# Nanobody designs against a TusA family sulfurtransferase

The target is a sulfurtransferase TusA family protein from an Anaerolineae bacterium.

Target sequence: MERKTQVETEASQSVFGANVFCDVGGKCCADGPIEEISALMRNLEPGQTLEVRATHVSVMADLGPWTRLTGNEIVQHENDRYLLRRGG

Starting nanobody, numbered sequentially along the chain: QVQLQESGGGLVMTGGSLRLSCAVSGRISSDSQIAWFRQAPGKEREFVSGMFWGKSITYSADSVKDRFTISRDKTKNTVYLQMNSLKPEDTAVYYCAASRGGGNTVKRLEKDYDYWGQGTQVTVSS

A model of the two together, with the target as the first chain:
Amino acid sequence: MERKTQVETEASQSVFGANVFCDVGGKCCADGPIEEISALMRNLEPGQTLEVRATHVSVMADLGPWTRLTGNEIVQHENDRYLLRRGG
Amino acid sequence: QVQLQESGGGLVMTGGSLRLSCAVSGRISSDSQIAWFRQAPGKEREFVSGMFWGKSITYSADSVKDRFTISRDKTKNTVYLQMNSLKPEDTAVYYCAASRGGGNTVKRLEKDYDYWGQGTQVTVSS
């Protein structure tokens, strides 16, 4: 069997089955990942979900407070992945 | 200016898997979006899954978000749709589509896409 997956695919897959998946990687907050996440959340309908993969500690620390401030919700968090739900 | 060629369609059993490919030729900007749509007999074309060409952002319709994965191979200018846990209701002609660039708003409507392939048939049997 031929396996090419370790060099062929670029995008990560949602593990939570979210409506939108965004991998911000190791970007810190100064690089603008919260702004990008905010834009994606505005595109969702209430109840729809955004999964974010983020590995930088500054993004991990800010995501919870930012979600609460904007009326959204973190539904699930495992390792470097956060499942956010659009509030309404 | 952009051409899209789908491949990989075929007959598969319920519960099976299939990977569709969309070869992209021509120039496409990093903020352009590539998406898969599908059309079952007697139904309107519906959005399946899409992604930005140059960003790590993907999006999927509720009906497939747990089973289908869209991805891109940077070296082959090809977008893939990995379809797992296939059901008879996934039977359709699948189309690859591309938008012109601009903006960061995900595009889910047929009218949002400017370039289209000719489609590839996927048939899921019991």

All structures and effects on binding are computed predictions, not measurements.

## 1. T58S and V106F

The binder's Thr58, in CDR2, pairs backbone to backbone with target Phe21, while Val106, in CDR3, hydrogen-bonds through its backbone to target Asn43. Predicted affinity holds level, and the starting design remains the incumbent, or best so far. Ser58 keeps the pairing. Phe106 rests against target Val20, Leu40 and Asn43, but the pose shifts, its hydrogen bond disappears and binder Tyr59 leaves Val20. Gains and losses may cancel.

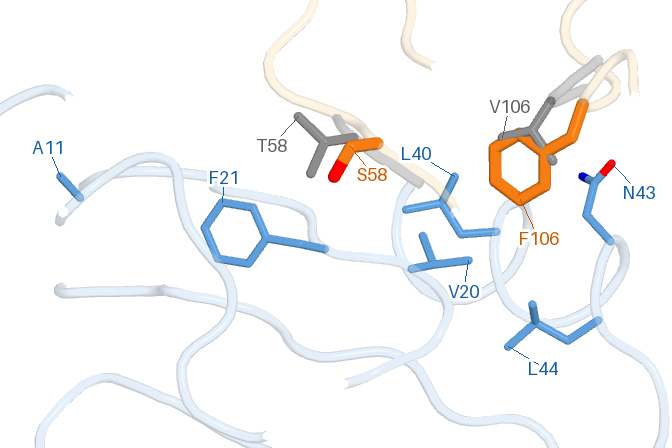
T58S and V106F near target Val20, Phe21, Leu40 and Asn43, with old side chains gray, new ones orange and target residues blue. The close-ups each come from a single predicted structure, whose polar contacts are dashed; the text goes by what most predictions agree on, which may be fewer bonds.

## 2. Y59F

Binder Tyr59, in CDR2, lies against target Val20. Removing its hydroxyl is predicted to be harmless but no improvement, so the incumbent stands. Phe59 keeps the contact, and binder Val106 now also rests on target Asn43. The ring appears sufficient here.

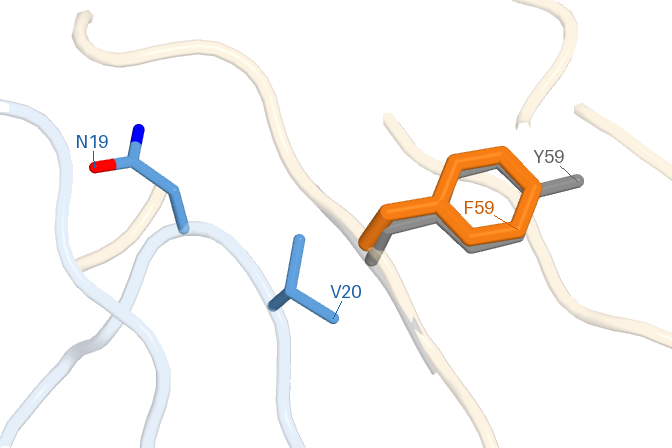
Y59F beside target Asn19 and Val20.

## 3. S56W and T105L

Ser56, in CDR2, touches target Asp23 and pairs with its backbone; Thr105, in CDR3, contacts target Asn43. The model finds no clear change, and neither edit is kept. Both positions retain their contacts, while Trp56 also reaches target Phe21 and Ser12, hydrogen-bonding to the latter's backbone. In a shifted pose, binder Lys55 gains a salt bridge to target Glu36 and binder Lys65 loses its packing against target Gly17. The added contacts bring no net predicted benefit.

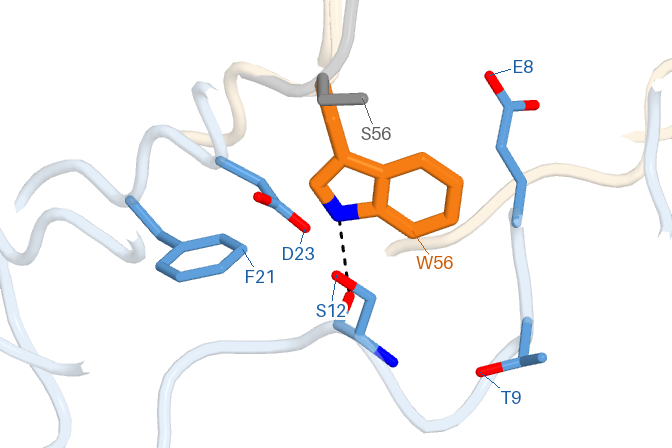
S56W with target Ser12, Phe21 and Asp23.

## 4. I57E and Y59N

In CDR2, Ile57 sits between target Cys22, on a strand, and Leu40, on a helix, and Tyr59 touches target Val20. Predicted affinity falls, and the edits are dropped. The model cannot place this design reliably. A charge against nonpolar groups is a plausible cause, though the loss of the ring at 59 may contribute.

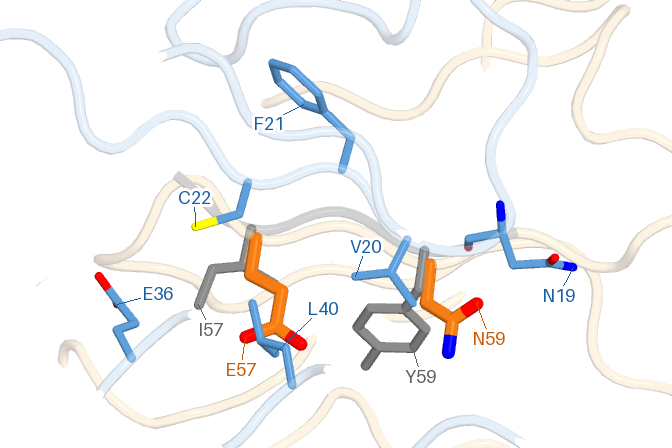
I57E and Y59N, overlaid on the earlier pose, near target Val20, Cys22 and Leu40.

## 5. T105G

Binder Thr105 leans on target Asn43. Without this side chain, the design performs about as well in silico, leaving the incumbent in place. Gly105 only grazes Asn43, which suggests that the threonine contributes little.

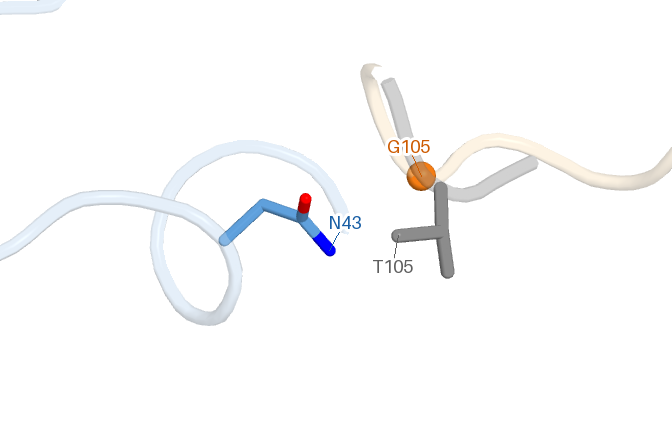
T105G beside target Asn43.

## 6. I57L

This edit swaps Ile57, which contacts target Cys22 and Leu40, for its isomer. It is predicted to be harmful and is discarded. No dependable binding pose emerges. Since size and hydrophobicity are preserved, shape probably matters: isoleucine branches closer to the backbone, which favors an extended strand and may fit this site better.

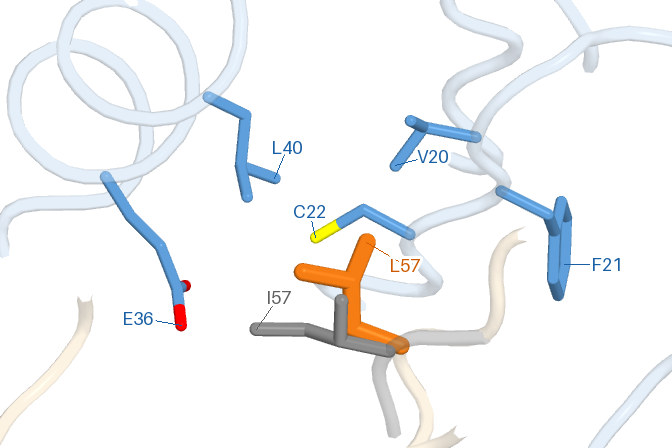
I57L, overlaid on the earlier pose, with target Cys22 and Leu40.

## 7. T58Y and V106L

Binder Thr58 and Val106 engage target Phe21 and Asn43, respectively, through backbone hydrogen bonds. With both enlarged, predicted affinity rises, and this design becomes the incumbent. The hydrogen bonds survive, Tyr58 now lies against target Ser12 and Phe21, and Leu106 against target Val20 and Asn43. Covering more nonpolar surface likely helps, but the credit cannot be divided between the edits.

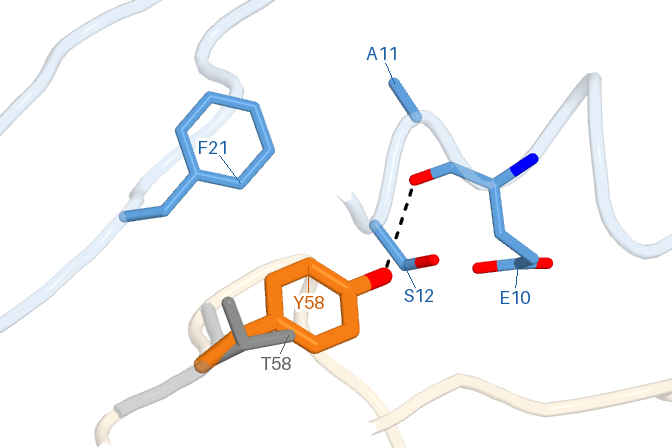
T58Y with target Ser12 and Phe21.

## 8. Y58I

The incumbent's Tyr58 touches target Ser12 and Phe21 and pairs with the Phe21 backbone. Isoleucine leaves predicted affinity about the same, so tyrosine stays. Ile58 gives up Ser12 but keeps both interactions with Phe21, implying that an aromatic ring is not essential.

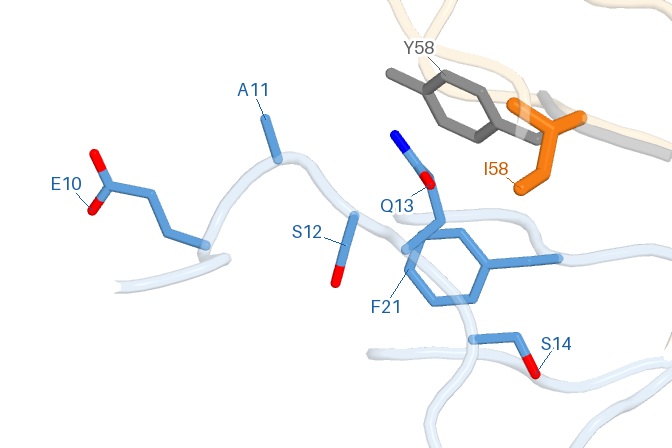
Y58I near target Ser12 and Phe21.

## 9. S56T

Binder Ser56 rests on target Asp23 and hydrogen-bonds to its backbone. The edit is neutral by the model and is not adopted. Thr56 makes the same contacts, and its extra methyl group apparently finds no useful partner.

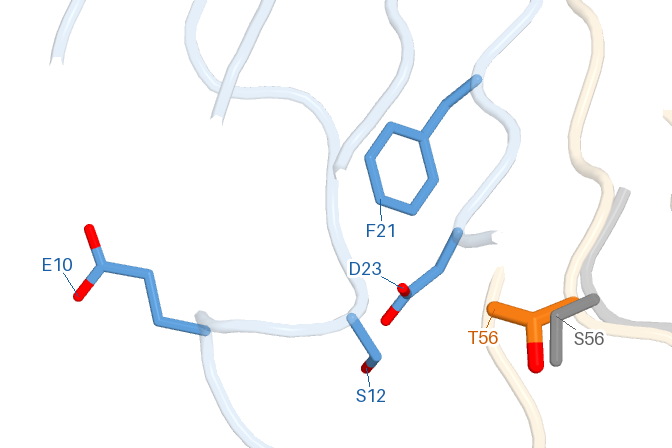
S56T beside target Asp23.

## 10. N104Y

Asn104, in CDR3, makes only glancing contact with target Asn43. The tyrosine design outperforms the incumbent in silico and replaces it. Tyr104 lies along the target helix against Glu36, Ala39 and Leu40, hydrogen-bonding to Glu36 and, through its backbone, to Asn43. A ring with a polar tip suits this mixed surface. The gain apparently outweighs losses elsewhere: binder Tyr59 loosens from target Val20, and binder Ser60 and Lys65 from target Asn19.

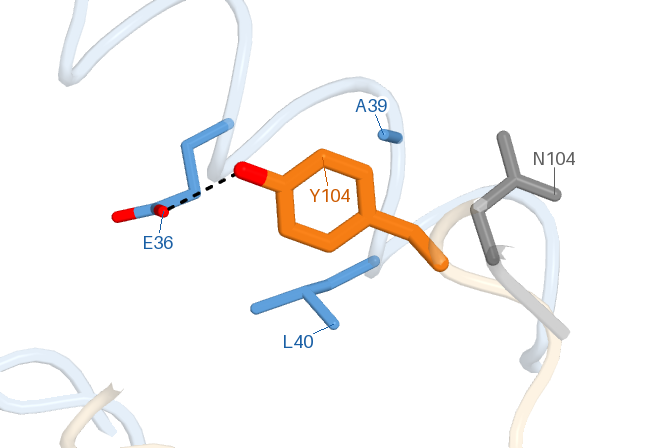
N104Y with target Glu36, Ala39 and Leu40.

## 11. Y59T

Binder Tyr59 now only brushes target Asn19 and Val20. With threonine, the design is less likely to bind, by the model, and is set aside. Thr59 actually gains a hydrogen bond to the Asn19 backbone, so the contacts do not explain the decline. Because phenylalanine was tolerated earlier, the ring may support the binder's own structure.

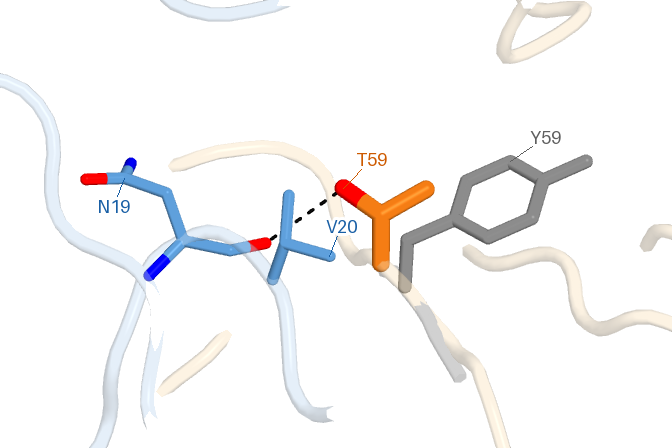
Y59T beside target Asn19 and Val20.

## 12. I57W and L106Q

Binder Ile57 contacts target Cys22 and Leu40; Leu106 covers target Val20 and Asn43, with a backbone hydrogen bond to the latter. Predicted affinity falls sharply, and the incumbent is retained. The model settles on no trustworthy arrangement. Tryptophan may overfill a site that did not accept leucine, and glutamine brings a polar group to Val20. Either could be responsible.

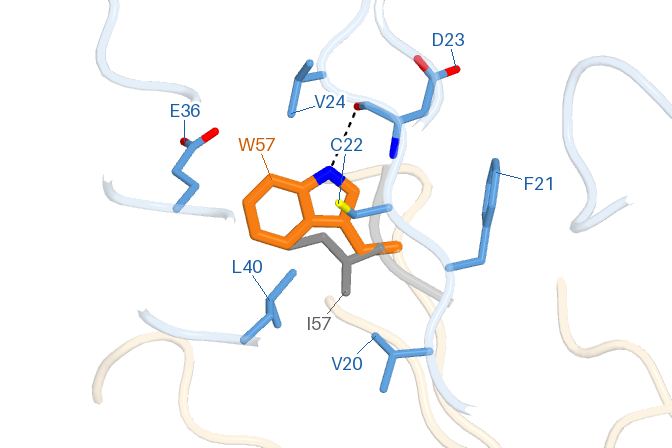
I57W among target Cys22, Glu36 and Leu40.

## 13. Y58L

Binder Tyr58 spans target Ser12 and Phe21. Leucine is predicted to be harmless, though without an advantage that would displace tyrosine. Leu58 keeps the backbone pairing and side-chain contact with Phe21 and trades Ser12 for target Gln13. As with isoleucine, a sizable hydrophobic group seems enough.

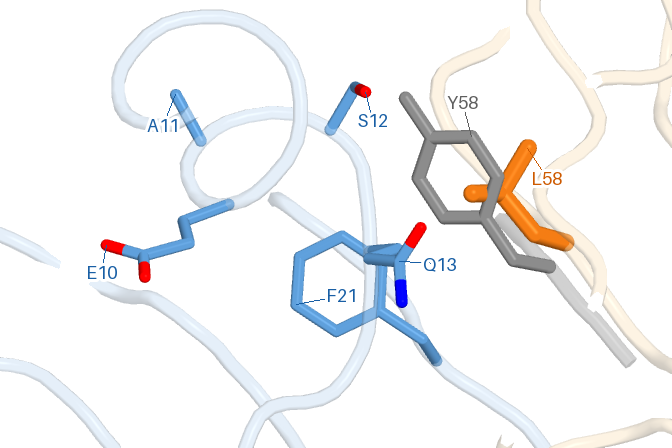
Y58L with target Ser12, Gln13 and Phe21.

## 14. Y104V and R108F

Binder Tyr104 grips the target helix from Glu36 to Asn43, whereas Arg108, also in CDR3, scarcely reaches target Val20. The design underperforms badly in silico and is rejected. Val104 merely skims target Ala39 and Asn43, and Phe108 finds no consistent partner. Binder Tyr59 and Ser60 regain their contacts with target Val20 and Asn19, without rescuing the design. Losing the helix contacts is the likelier cause, although R108F is not tested separately.

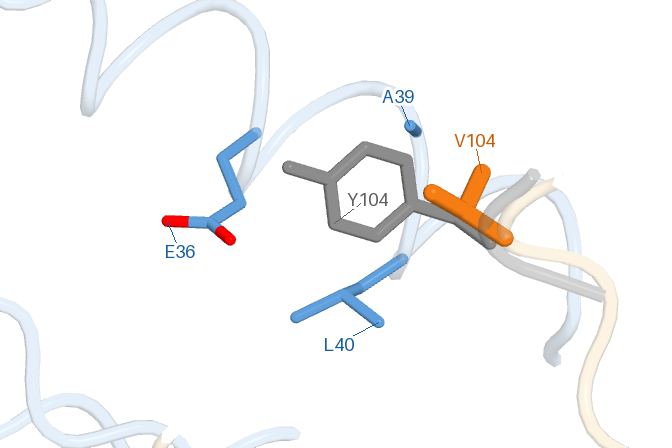
Y104V near target Glu36, Ala39 and Leu40.

## 15. S56R

Binder Ser56 contacts target Asp23 and pairs with its backbone. Arginine is predicted to be helpful, making this design the new incumbent. Arg56 preserves those interactions and adds a salt bridge to Glu10 in a target loop. A long, positive side chain suits these acidic surroundings. Charge is the probable advantage, since neither threonine nor tryptophan, the latter paired with T105L, brought a gain.

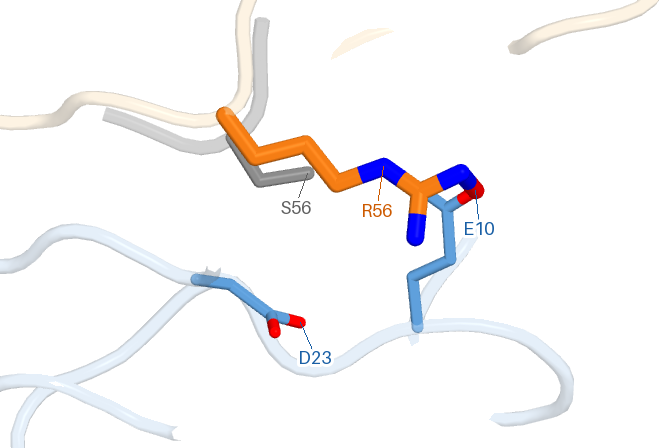
S56R with target Glu10 and Asp23.

## 16. I57G and L106D

Binder Ile57 now touches target Cys22, Glu36 and Leu40, and Leu106 still lies against target Val20 and Asn43. By the model, this design is far less likely to bind, and it goes no further. Its position on the target is uncertain. Glycine removes a nonpolar side chain and makes the backbone more flexible, while aspartate would bring charge to Val20; both may do damage.

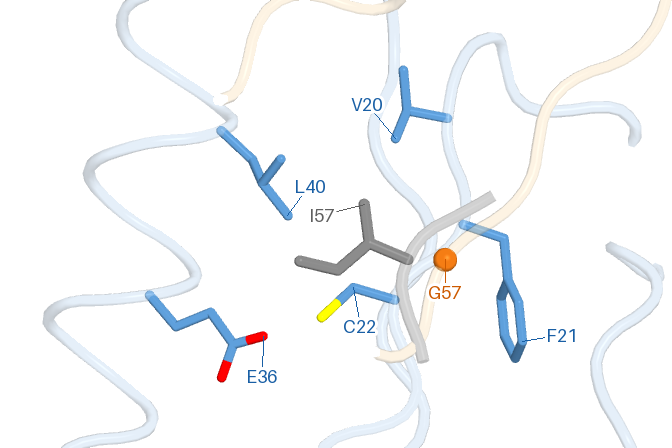
I57G near target Cys22, Glu36 and Leu40.

## 17. Y58Q

Binder Tyr58 rests against target Ser12 and Phe21. Glutamine lowers predicted affinity, so tyrosine remains. Gln58 keeps both interactions with Phe21 but loses Ser12, and binder Tyr59 returns to target Val20. Isoleucine also lost Ser12, at no predicted cost, so the likelier problem is a polar amide beside the Phe21 ring.

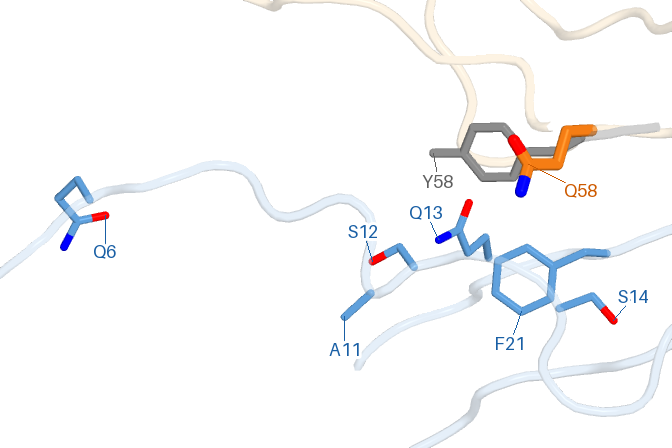
Y58Q with target Ser12 and Phe21.

## 18. Y58L and Y104T

Binder Tyr58 contacts target Ser12 and Phe21, and Tyr104 engages target Glu36, Ala39, Leu40 and Asn43. A large drop in predicted affinity follows, and the incumbent stands. Leu58 maintains the tyrosine's contacts, but Thr104 retains only a faint touch on Asn43. Y58L alone was neutral on an earlier incumbent, which points to the loss of Tyr104.

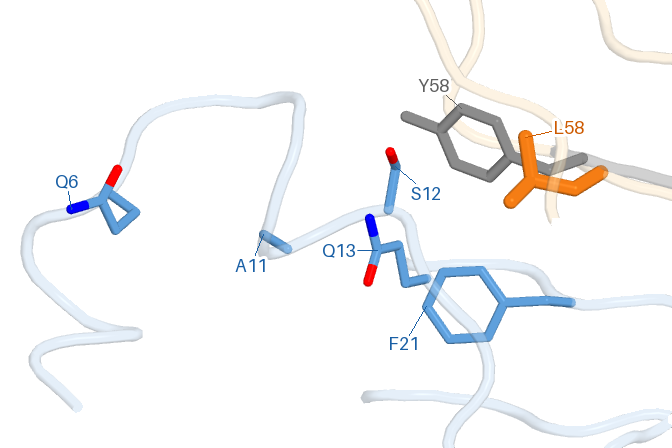
Y58L near target Ser12 and Phe21.

## Best design and what the predictions favor

Design 15 is the best overall, carrying S56R, T58Y, N104Y and V106L. It far outperforms the starting nanobody in silico, and its interface is modelled with confidence.

Final sequence: QVQLQESGGGLVMTGGSLRLSCAVSGRISSDSQIAWFRQAPGKEREFVSGMFWGKRIYYSADSVKDRFTISRDKTKNTVYLQMNSLKPEDTAVYYCAASRGGGYTLKRLEKDYDYWGQGTQVTVSS

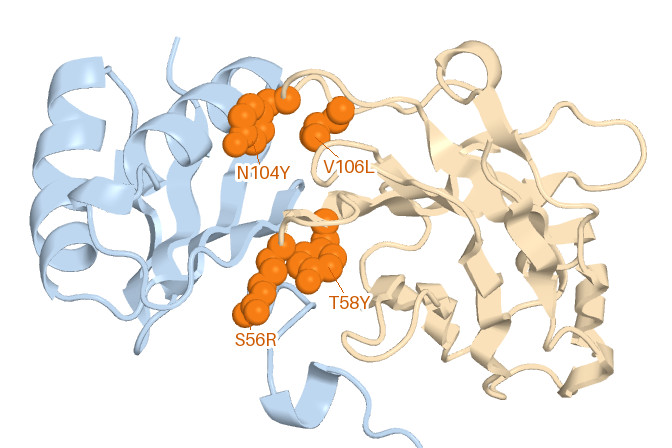
The final complex, with the target pale blue, the binder pale orange and side chains that differ from the start as orange spheres.

The predictions favor a binder that pairs its CDR2 backbone with the target strand at Phe21 and Asp23 while CDR3 covers the neighboring helix. Binder position 57 appears to need isoleucine against target Cys22 and Leu40, as every design replacing it fares worse. Position 58 suits a large hydrophobic residue beside target Phe21, with tyrosine, leucine and isoleucine comparable. Position 104 favors tyrosine, which both covers the helix and hydrogen-bonds to target Glu36. Leucine fits position 106, over target Val20, although its own contribution is not isolated.

Around this core, positive charge complements the target's acidic residues: binder Arg56 and framework Lys74 form salt bridges with Glu10, and binder Lys55 with Glu36. Framework Asp62 and Lys65 add hydrogen bonds to target Asn19 and the Gly17 backbone. Binder position 105 appears tolerant.

The predictions argue against replacing Ile57, shortening Tyr104, placing a polar amide at 58 or removing the aromatic ring at 59. Polar or charged residues at 106 are also suspect, though they appear only alongside edits at 57.